Client: What is the target, and where does the binder sit?

Consultant: It is a YecA family protein from a Xanthomonadales bacterium, possibly a single domain of it. The site is a mostly helical surface where hydrophobic side chains lie among acidic ones, bordered by loops.

Client: Here is the target sequence: MIPYKPFAQQLKDNNVIATPAELHGHASGMLVVNHDMEVSHWIKLILEDYCFEGSNQSKLIPVLTALFDFAKDKLTADNYTFNLLLPADDNELSYRLEALSTWCSIFLTGMAYAGLKSDKNMHNDAHEFILDLEKIAKVDTMSGDSQGEEADFVELVEYVKAGTILLYQEFVQS

And the starting design, a 71-residue minibinder: MSISDLLKDIPDRMFRIMMRLLRTILENPSIDREEKREIIRSIIRSFKKVVRAYGGDVREVEEIIRAALER

In silico complex, binder last:
Amino acid sequence: MIPYKPFAQQLKDNNVIATPAELHGHASGMLVVNHDMEVSHWIKLILEDYCFEGSNQSKLIPVLTALFDFAKDKLTADNYTFNLLLPADDNELSYRLEALSTWCSIFLTGMAYAGLKSDKNMHNDAHEFILDLEKIAKVDTMSGDSQGEEADFVELVEYVKAGTILLYQEFVQS
Amino acid sequence: MSISDLLKDIPDRMFRIMMRLLRTILENPSIDREEKREIIRSIIRSFKKVVRAYGGDVREVEEIIRAALER
Repeated sequence: MIPYKPFAQQLKDNNVIATPAELHGHASGMLVVNHDMEVSHWIKLILEDYCFEGSNQSKLIPVLTALFDFAKDKLTADNYTFNLLLPADDNELSYRLEALSTWCSIFLTGMAYAGLKSDKNMHNDAHEFILDLEKIAKVDTMSGDSQGEEADFVELVEYVKAGTILLYQEFVQS
Repeated sequence: MSISDLLKDIPDRMFRIMMRLLRTILENPSIDREEKREIIRSIIRSFKKVVRAYGGDVREVEEIIRAALER
């Protein structure tokens, strides 16, 4: 398990403009499309897209490698241990929902970067899940929290987890 | 759209995905019986709210679990 808050601090200290949720979503999106992707290729993309000038690459490379390998190991384990990397449950719901929304948005971006094309044949459940990710990426993180719906958030996270595993299984067979 | 609005549209898809994951595990000959049982319990736990909401579908899920445990 990667501890979210310490990892977020490492990213901030090294001038990375992405959160752990964003990086985990990006890596997971690329890995479901191409589970053989080299970690060095992913790191190059992250350094180009998410780092300010003056980033300490010698400190960042081991950290980014660990995150990518963690995502790959959990996704490919075939034992349902994959989980989204999100802020802990003692954080405000709006903050956690925003992280989930961002995870889904960047996951879609990662799939595109790995070469997923709009005309790819896939099972209807996989296709519908991708459409749901687009909706979750646009969820209203401010107004939906008026009721304090913690159980709804947990259910949505489990849906995204299960759908991500489904996508991996779909694409590894092709 | 709010989180509650999203969940109005998703429950049937969640159940279908759960059933596909369960079937995939049950049909995988490379996974031994005890490991199947543990994975299936983990999946059911993750979807507990959906399983309870679908009363008739609970029986189908229970049958899958029973079959897995007997093998």

Consultant: All structures and binding outcomes here are computed predictions, not measurements. Each mutant is compared with the reference, the best design so far. Residues numbered above 71 belong to the target; the others we discuss are the binder's.

Client: What happens with N28A, S42Y and S46W?

Consultant: They are predicted to weaken binding. In the binder's second helix, Y42 hydrogen-bonds to the backbone of target Y80. W46 keeps serine's hydrogen bond to E158 but shifts its packing to K161 and A162. A28 loses a faint touch on D78. The added aromatic contacts bring no net benefit.

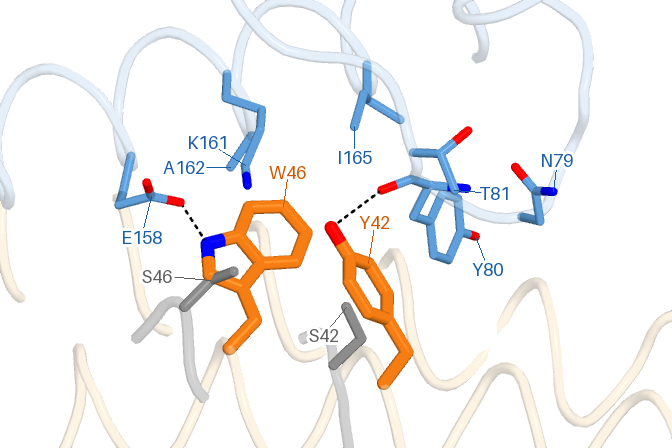
S46W and S42Y near target Y80, E158 and K161, with old side chains gray, new ones orange and target residues blue. Here and below, any dashes link polar atoms that lie close in one sampled model; the text goes by what most predictions agree on, which may be fewer bonds.

Client: And I17L, L21F and K49F?

Consultant: The modelled interface deteriorates. On the first helix, L17 additionally reaches target F129, and F21 reaches I165 and L166. However, F49 cannot form lysine's salt bridges to D152 and E155, which may outweigh the extra packing.

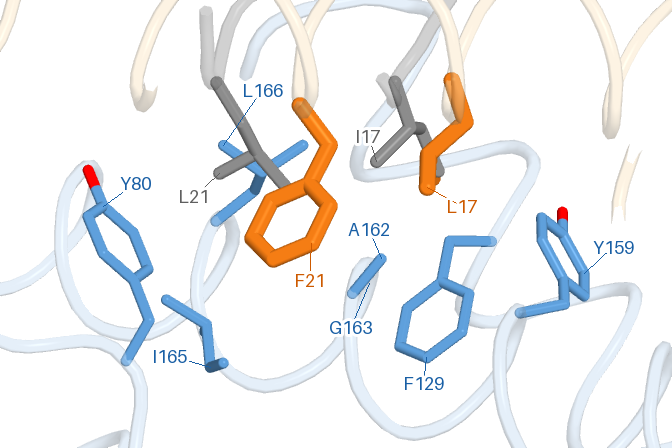
I17L and L21F beside target F129, Y159, A162 and L166.

Client: What about I43V, S46E and F47T?

Consultant: That mutant falls far behind in the prediction, with no reliable placement on the target. I43 and F47 originally rest on target Y80 and A162. Shrinking both while putting a negative charge beside E158 could explain it, but the effects cannot be separated.

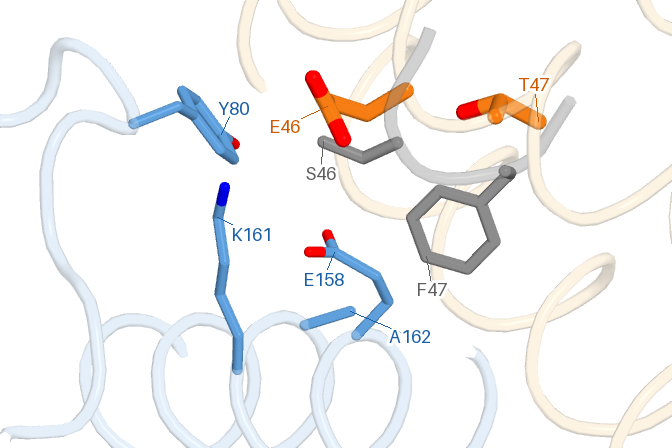
S46E and F47T with target Y80, E158, K161 and A162.

Client: How do S4P, I17T and F47Y fare?

Consultant: They are inferior by the score. P4 lacks serine's hydroxyl and loses the hydrogen bond to target D152. T17 keeps Y159 and A162 but lets go of G163 and L166. In a binder loop, Y47 trades packing on A162 for E158, hydrogen-bonding to its backbone.

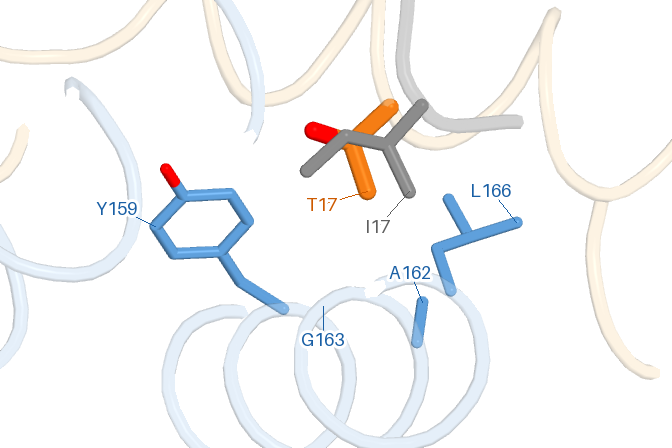
I17T facing target Y159, A162, G163 and L166.

Client: Suppose I17T is paired with T24S?

Consultant: The pair is predicted to strengthen binding and becomes the reference. Where T24 only leaned on target Q169, S24 hydrogen-bonds to both Q169 and Y80. Binder L21 now covers L166, which T17 vacates. So I17T alone probably does not explain the previous setback.

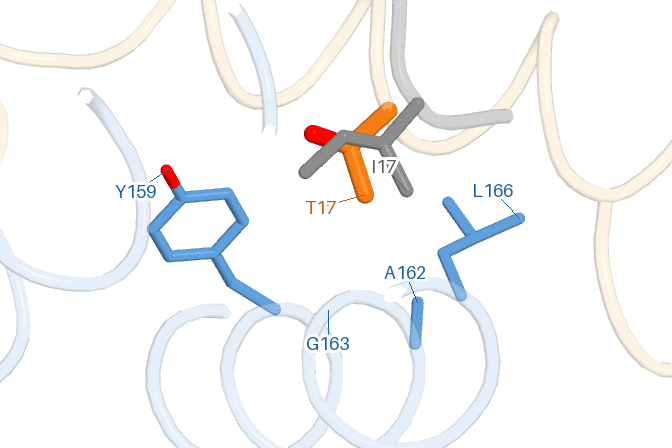
I17T among target Y159, A162, G163 and L166.

Client: What do S4T, L26A and K48P do?

Consultant: The modelled interface improves, and all three are kept. T4 retains a hydroxyl and the hydrogen bond to target D152. Position 26 makes no lasting contact, and P48, starting the third helix, only grazes E155, as lysine did. Neighboring F47 gains packing on E155, so proline may help position that loop.

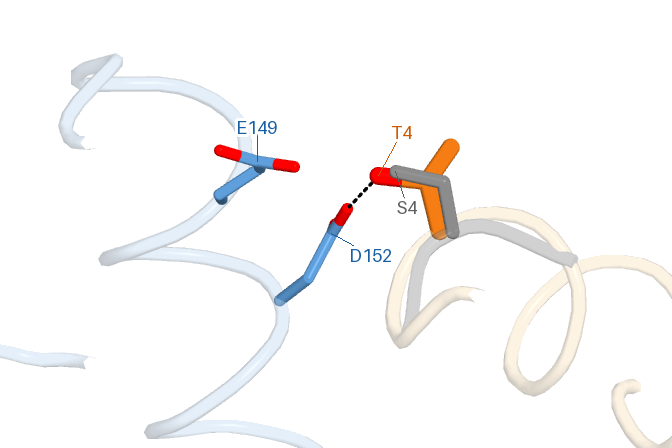
S4T next to target E149 and D152.

Client: And M14F with L21N?

Consultant: Predicted binding weakens sharply. F14 adds target E158 to methionine's contacts with E155 and Y159. N21 hydrogen-bonds to the backbone of A162 but gives up leucine's packing on A162 and L166. An amide probably suits that hydrophobic patch poorly, though the rigid ring at 14 may share the blame.

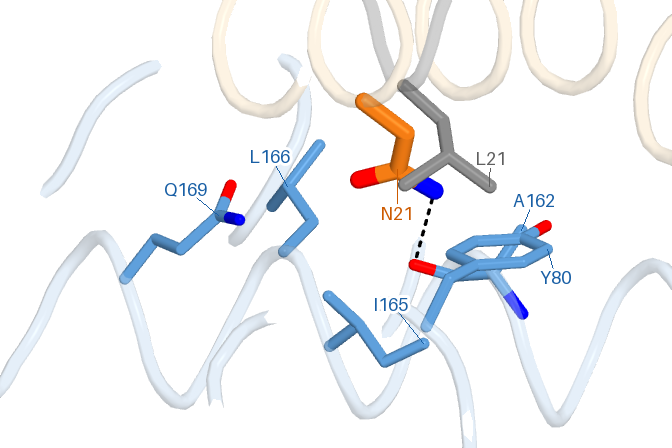
L21N beside target Y80, A162, I165 and L166.

Client: How about L21F, E27N and I39L?

Consultant: They come out level in the prediction, so the reference stays. F21 adds target I165 to leucine's contacts, L39 sits on Y80 as isoleucine did, and position 27 remains uninvolved. Here a larger hydrophobe at 21 seems tolerated.

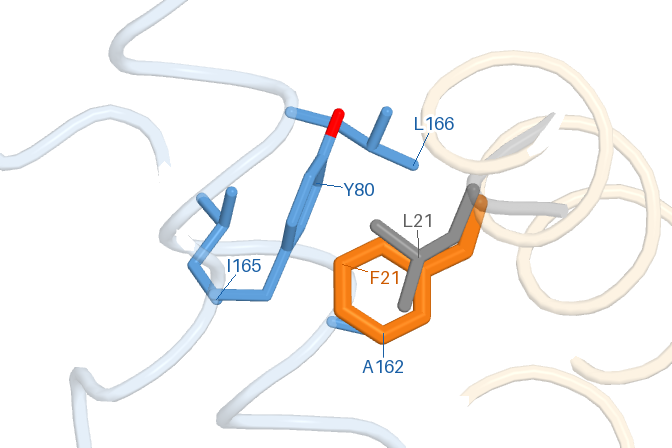
L21F against target Y80, A162, I165 and L166.

Client: What if I39L comes with A53L?

Consultant: That mutant is superior by the score and becomes the reference. L39 still lies on target Y80, binder S24 gains packing there, and position 53 stays off the target. Both Y80 contacts also appear in the previous mutant, so they do not explain the gain.

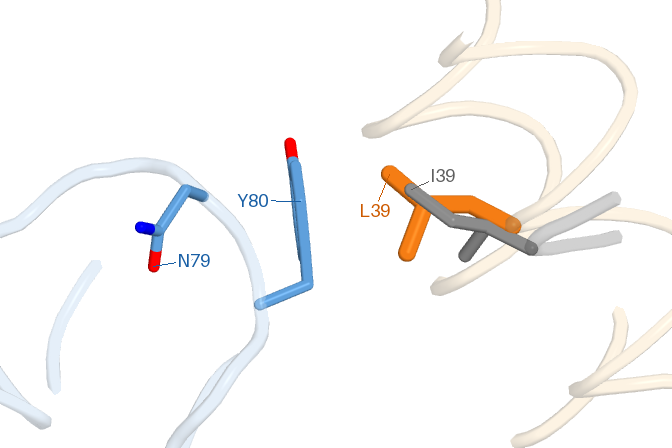
I39L near target N79 and Y80.

Client: What do R20S and F47Y give?

Consultant: A large deterioration of the modelled interface. Short S20 still touches target L166 but loses arginine's packing and salt bridge with D125. Y47 keeps E155 while leaving E158 and Y159, and binder K49 and V50 lose their backbone hydrogen bonds to E155. Either change could be responsible.

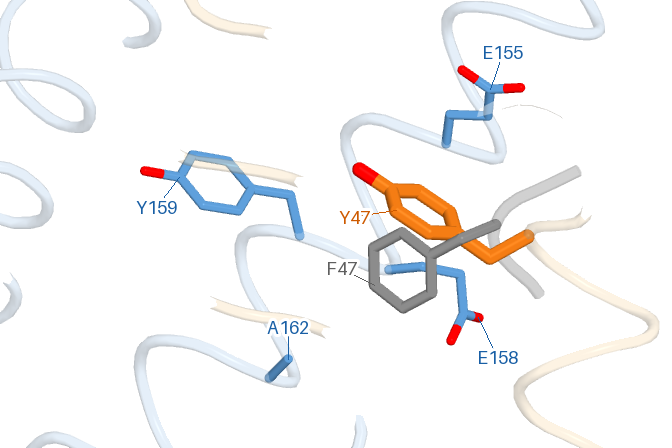
F47Y with target E155, E158, Y159 and A162.

Client: And L6M, R20H and F47M?

Consultant: These come out behind in the prediction. M6 covers target K135, I136 and V139 just as leucine does. H20 swaps the D125 salt bridge for a hydrogen bond, and M47 loses E155. Flexible methionine may fill that space less well than a flat ring.

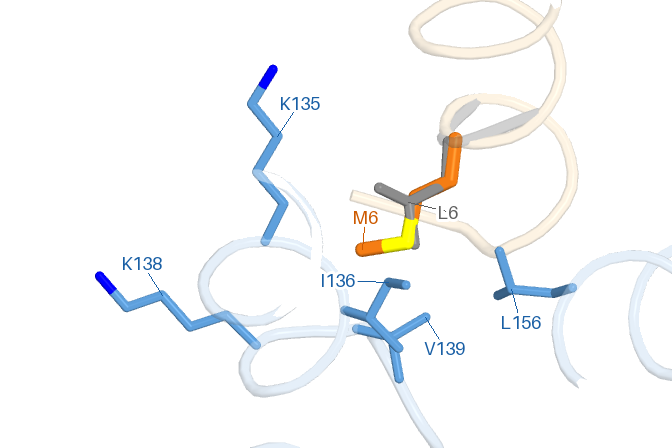
L6M alongside target K135, I136 and V139.

Client: What about S30N, S46A and K49R?

Consultant: Predicted binding is essentially unchanged, and the reference stands. In a loop, N30 turns a faint touch on target D78 into a hydrogen bond. A46 rests on E158 as serine did, and R49 preserves the D152 salt bridge. Small size at 46 and positive charge at 49 may be enough.

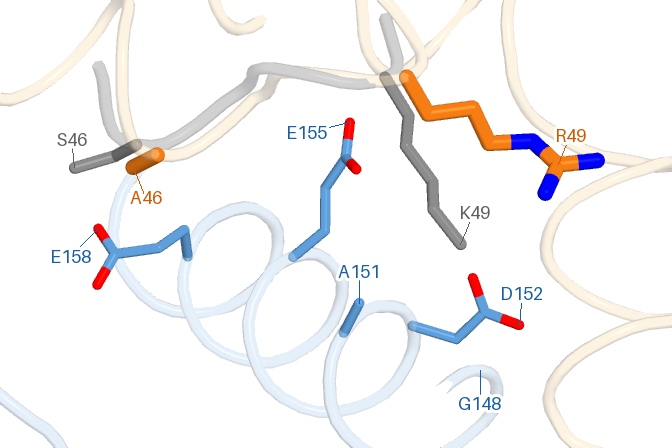
K49R and S46A near target D152, E155 and E158.

Client: How does M14F do with R20E?

Consultant: It is far inferior by the score. E20 turns the salt bridge with target D125 into a close approach of like charges, a plausible penalty. F14 adds L156, but binder I10 loses Y159 and D9 loses its salt bridge to K135, so the ring may also disturb the first helix.

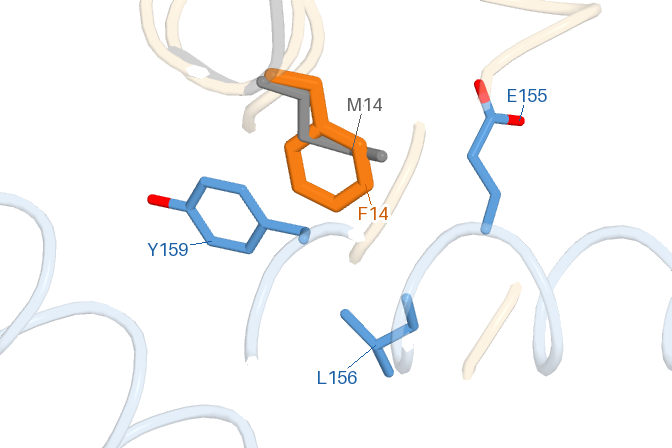
M14F beside target E155, L156 and Y159.

Client: And F47D with K49L?

Consultant: They are predicted to weaken binding. D47 keeps only target E158, losing E155 and Y159, and brings negative charge to an acidic surface. L49 still touches E155 but loses its backbone hydrogen bond there and the D152 salt bridge. A new bridge from binder R52 to E155 apparently fails to compensate.

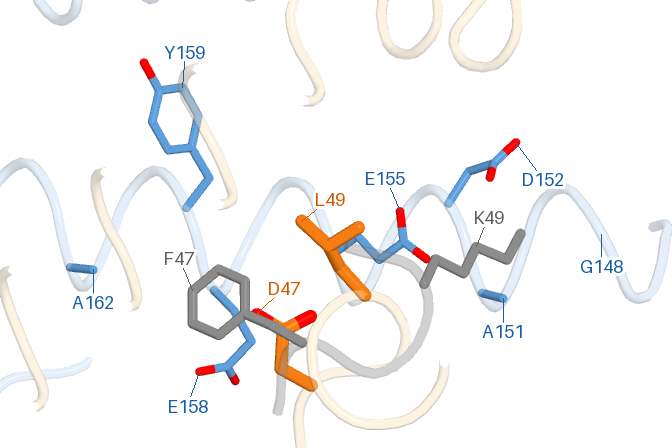
F47D and K49L facing target D152, E155, E158 and Y159.

Client: What happens with I3A, R16K and V61I?

Consultant: The mutant comes out ahead in the prediction and becomes the reference. A3 keeps only target F153, shedding L97, E149, D152 and L156, while binder M14 picks up L156. K16 preserves the salt bridges to D125 and E128, and position 61 is off the interface. The contacts offer no clear reason for the gain.

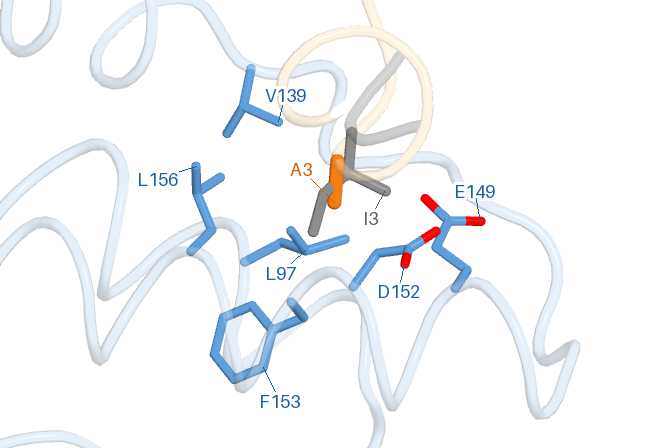
I3A near target L97, D152, F153 and L156.

Client: What about K16F, L21F and F47Y?

Consultant: The modelled interface deteriorates greatly. F16 forfeits the salt bridges to target D125 and E128, while F21 contacts the same residues as leucine. Y47 adds hydrogen bonds to the backbone of E158 and Y159. The lost charge is a likely cause, although every mutant carrying F47Y also trails.

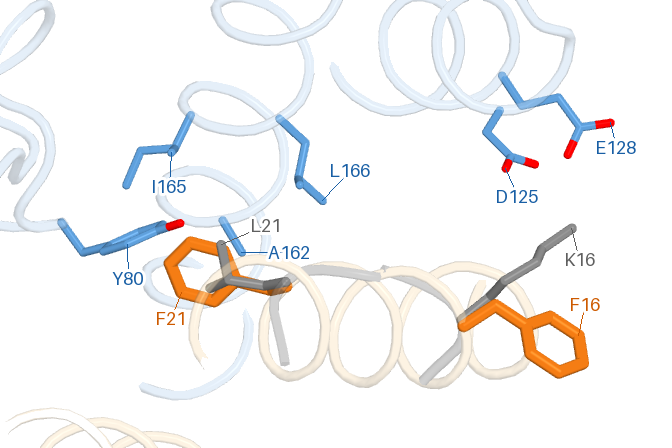
L21F and K16F with target Y80, D125, E128 and L166.

Client: And R20L with L69E?

Consultant: The two designs are about equal by the score, so the reference stays. L20 loses the salt bridge but still packs on target D125 and L166, and binder K16 gains packing on D125. Position 69 stays clear of the target. That bridge therefore seems dispensable, at least with leucine's nonpolar bulk in place.

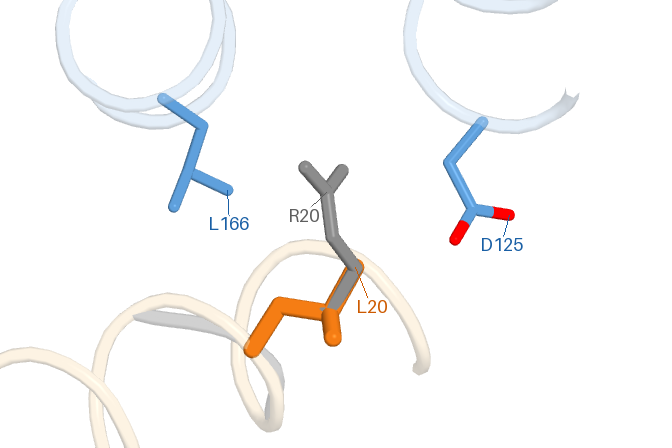
R20L beside target D125 and L166.

Client: Which design is best overall?

Consultant: The reference carrying I3A, S4T, R16K, I17T, T24S, L26A, I39L, K48P, A53L and V61I. It is far ahead of the start in the prediction, with a confidently modelled interface.

Its sequence is: MSATDLLKDIPDRMFKTMMRLLRSIAENPSIDREEKRELIRSIIRSFPKVVRLYGGDVREIEEIIRAALER

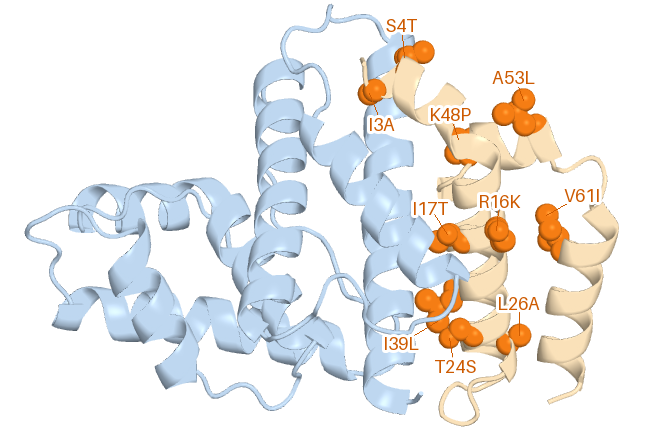
The final complex, with the target pale blue, the binder pale orange and side chains that differ from the start as orange spheres.

Client: So what does this target want from a binder?

Consultant: The predictions favor a first helix laying hydrophobic L6, I10, M14 and L21 along target I136, L156, Y159, A162 and L166, with room for smaller residues at 3 and 17. Hydroxyls suit position 4, facing D152, and position 24, facing Y80 and Q169. L39 also packs on Y80, and F47 covers E155, E158 and Y159. Positive side chains suit position 16, opposite D125 and E128, and position 49, opposite D152. Position 20 accepts arginine or leucine, and 46 a small residue.

The predictions argue against acidic residues at 20, 46 or 47, uncharged ones at 16 or 49, asparagine at 21, phenylalanine at 14 and replacing F47. Since substitutions always come in groups, these preferences remain inferences.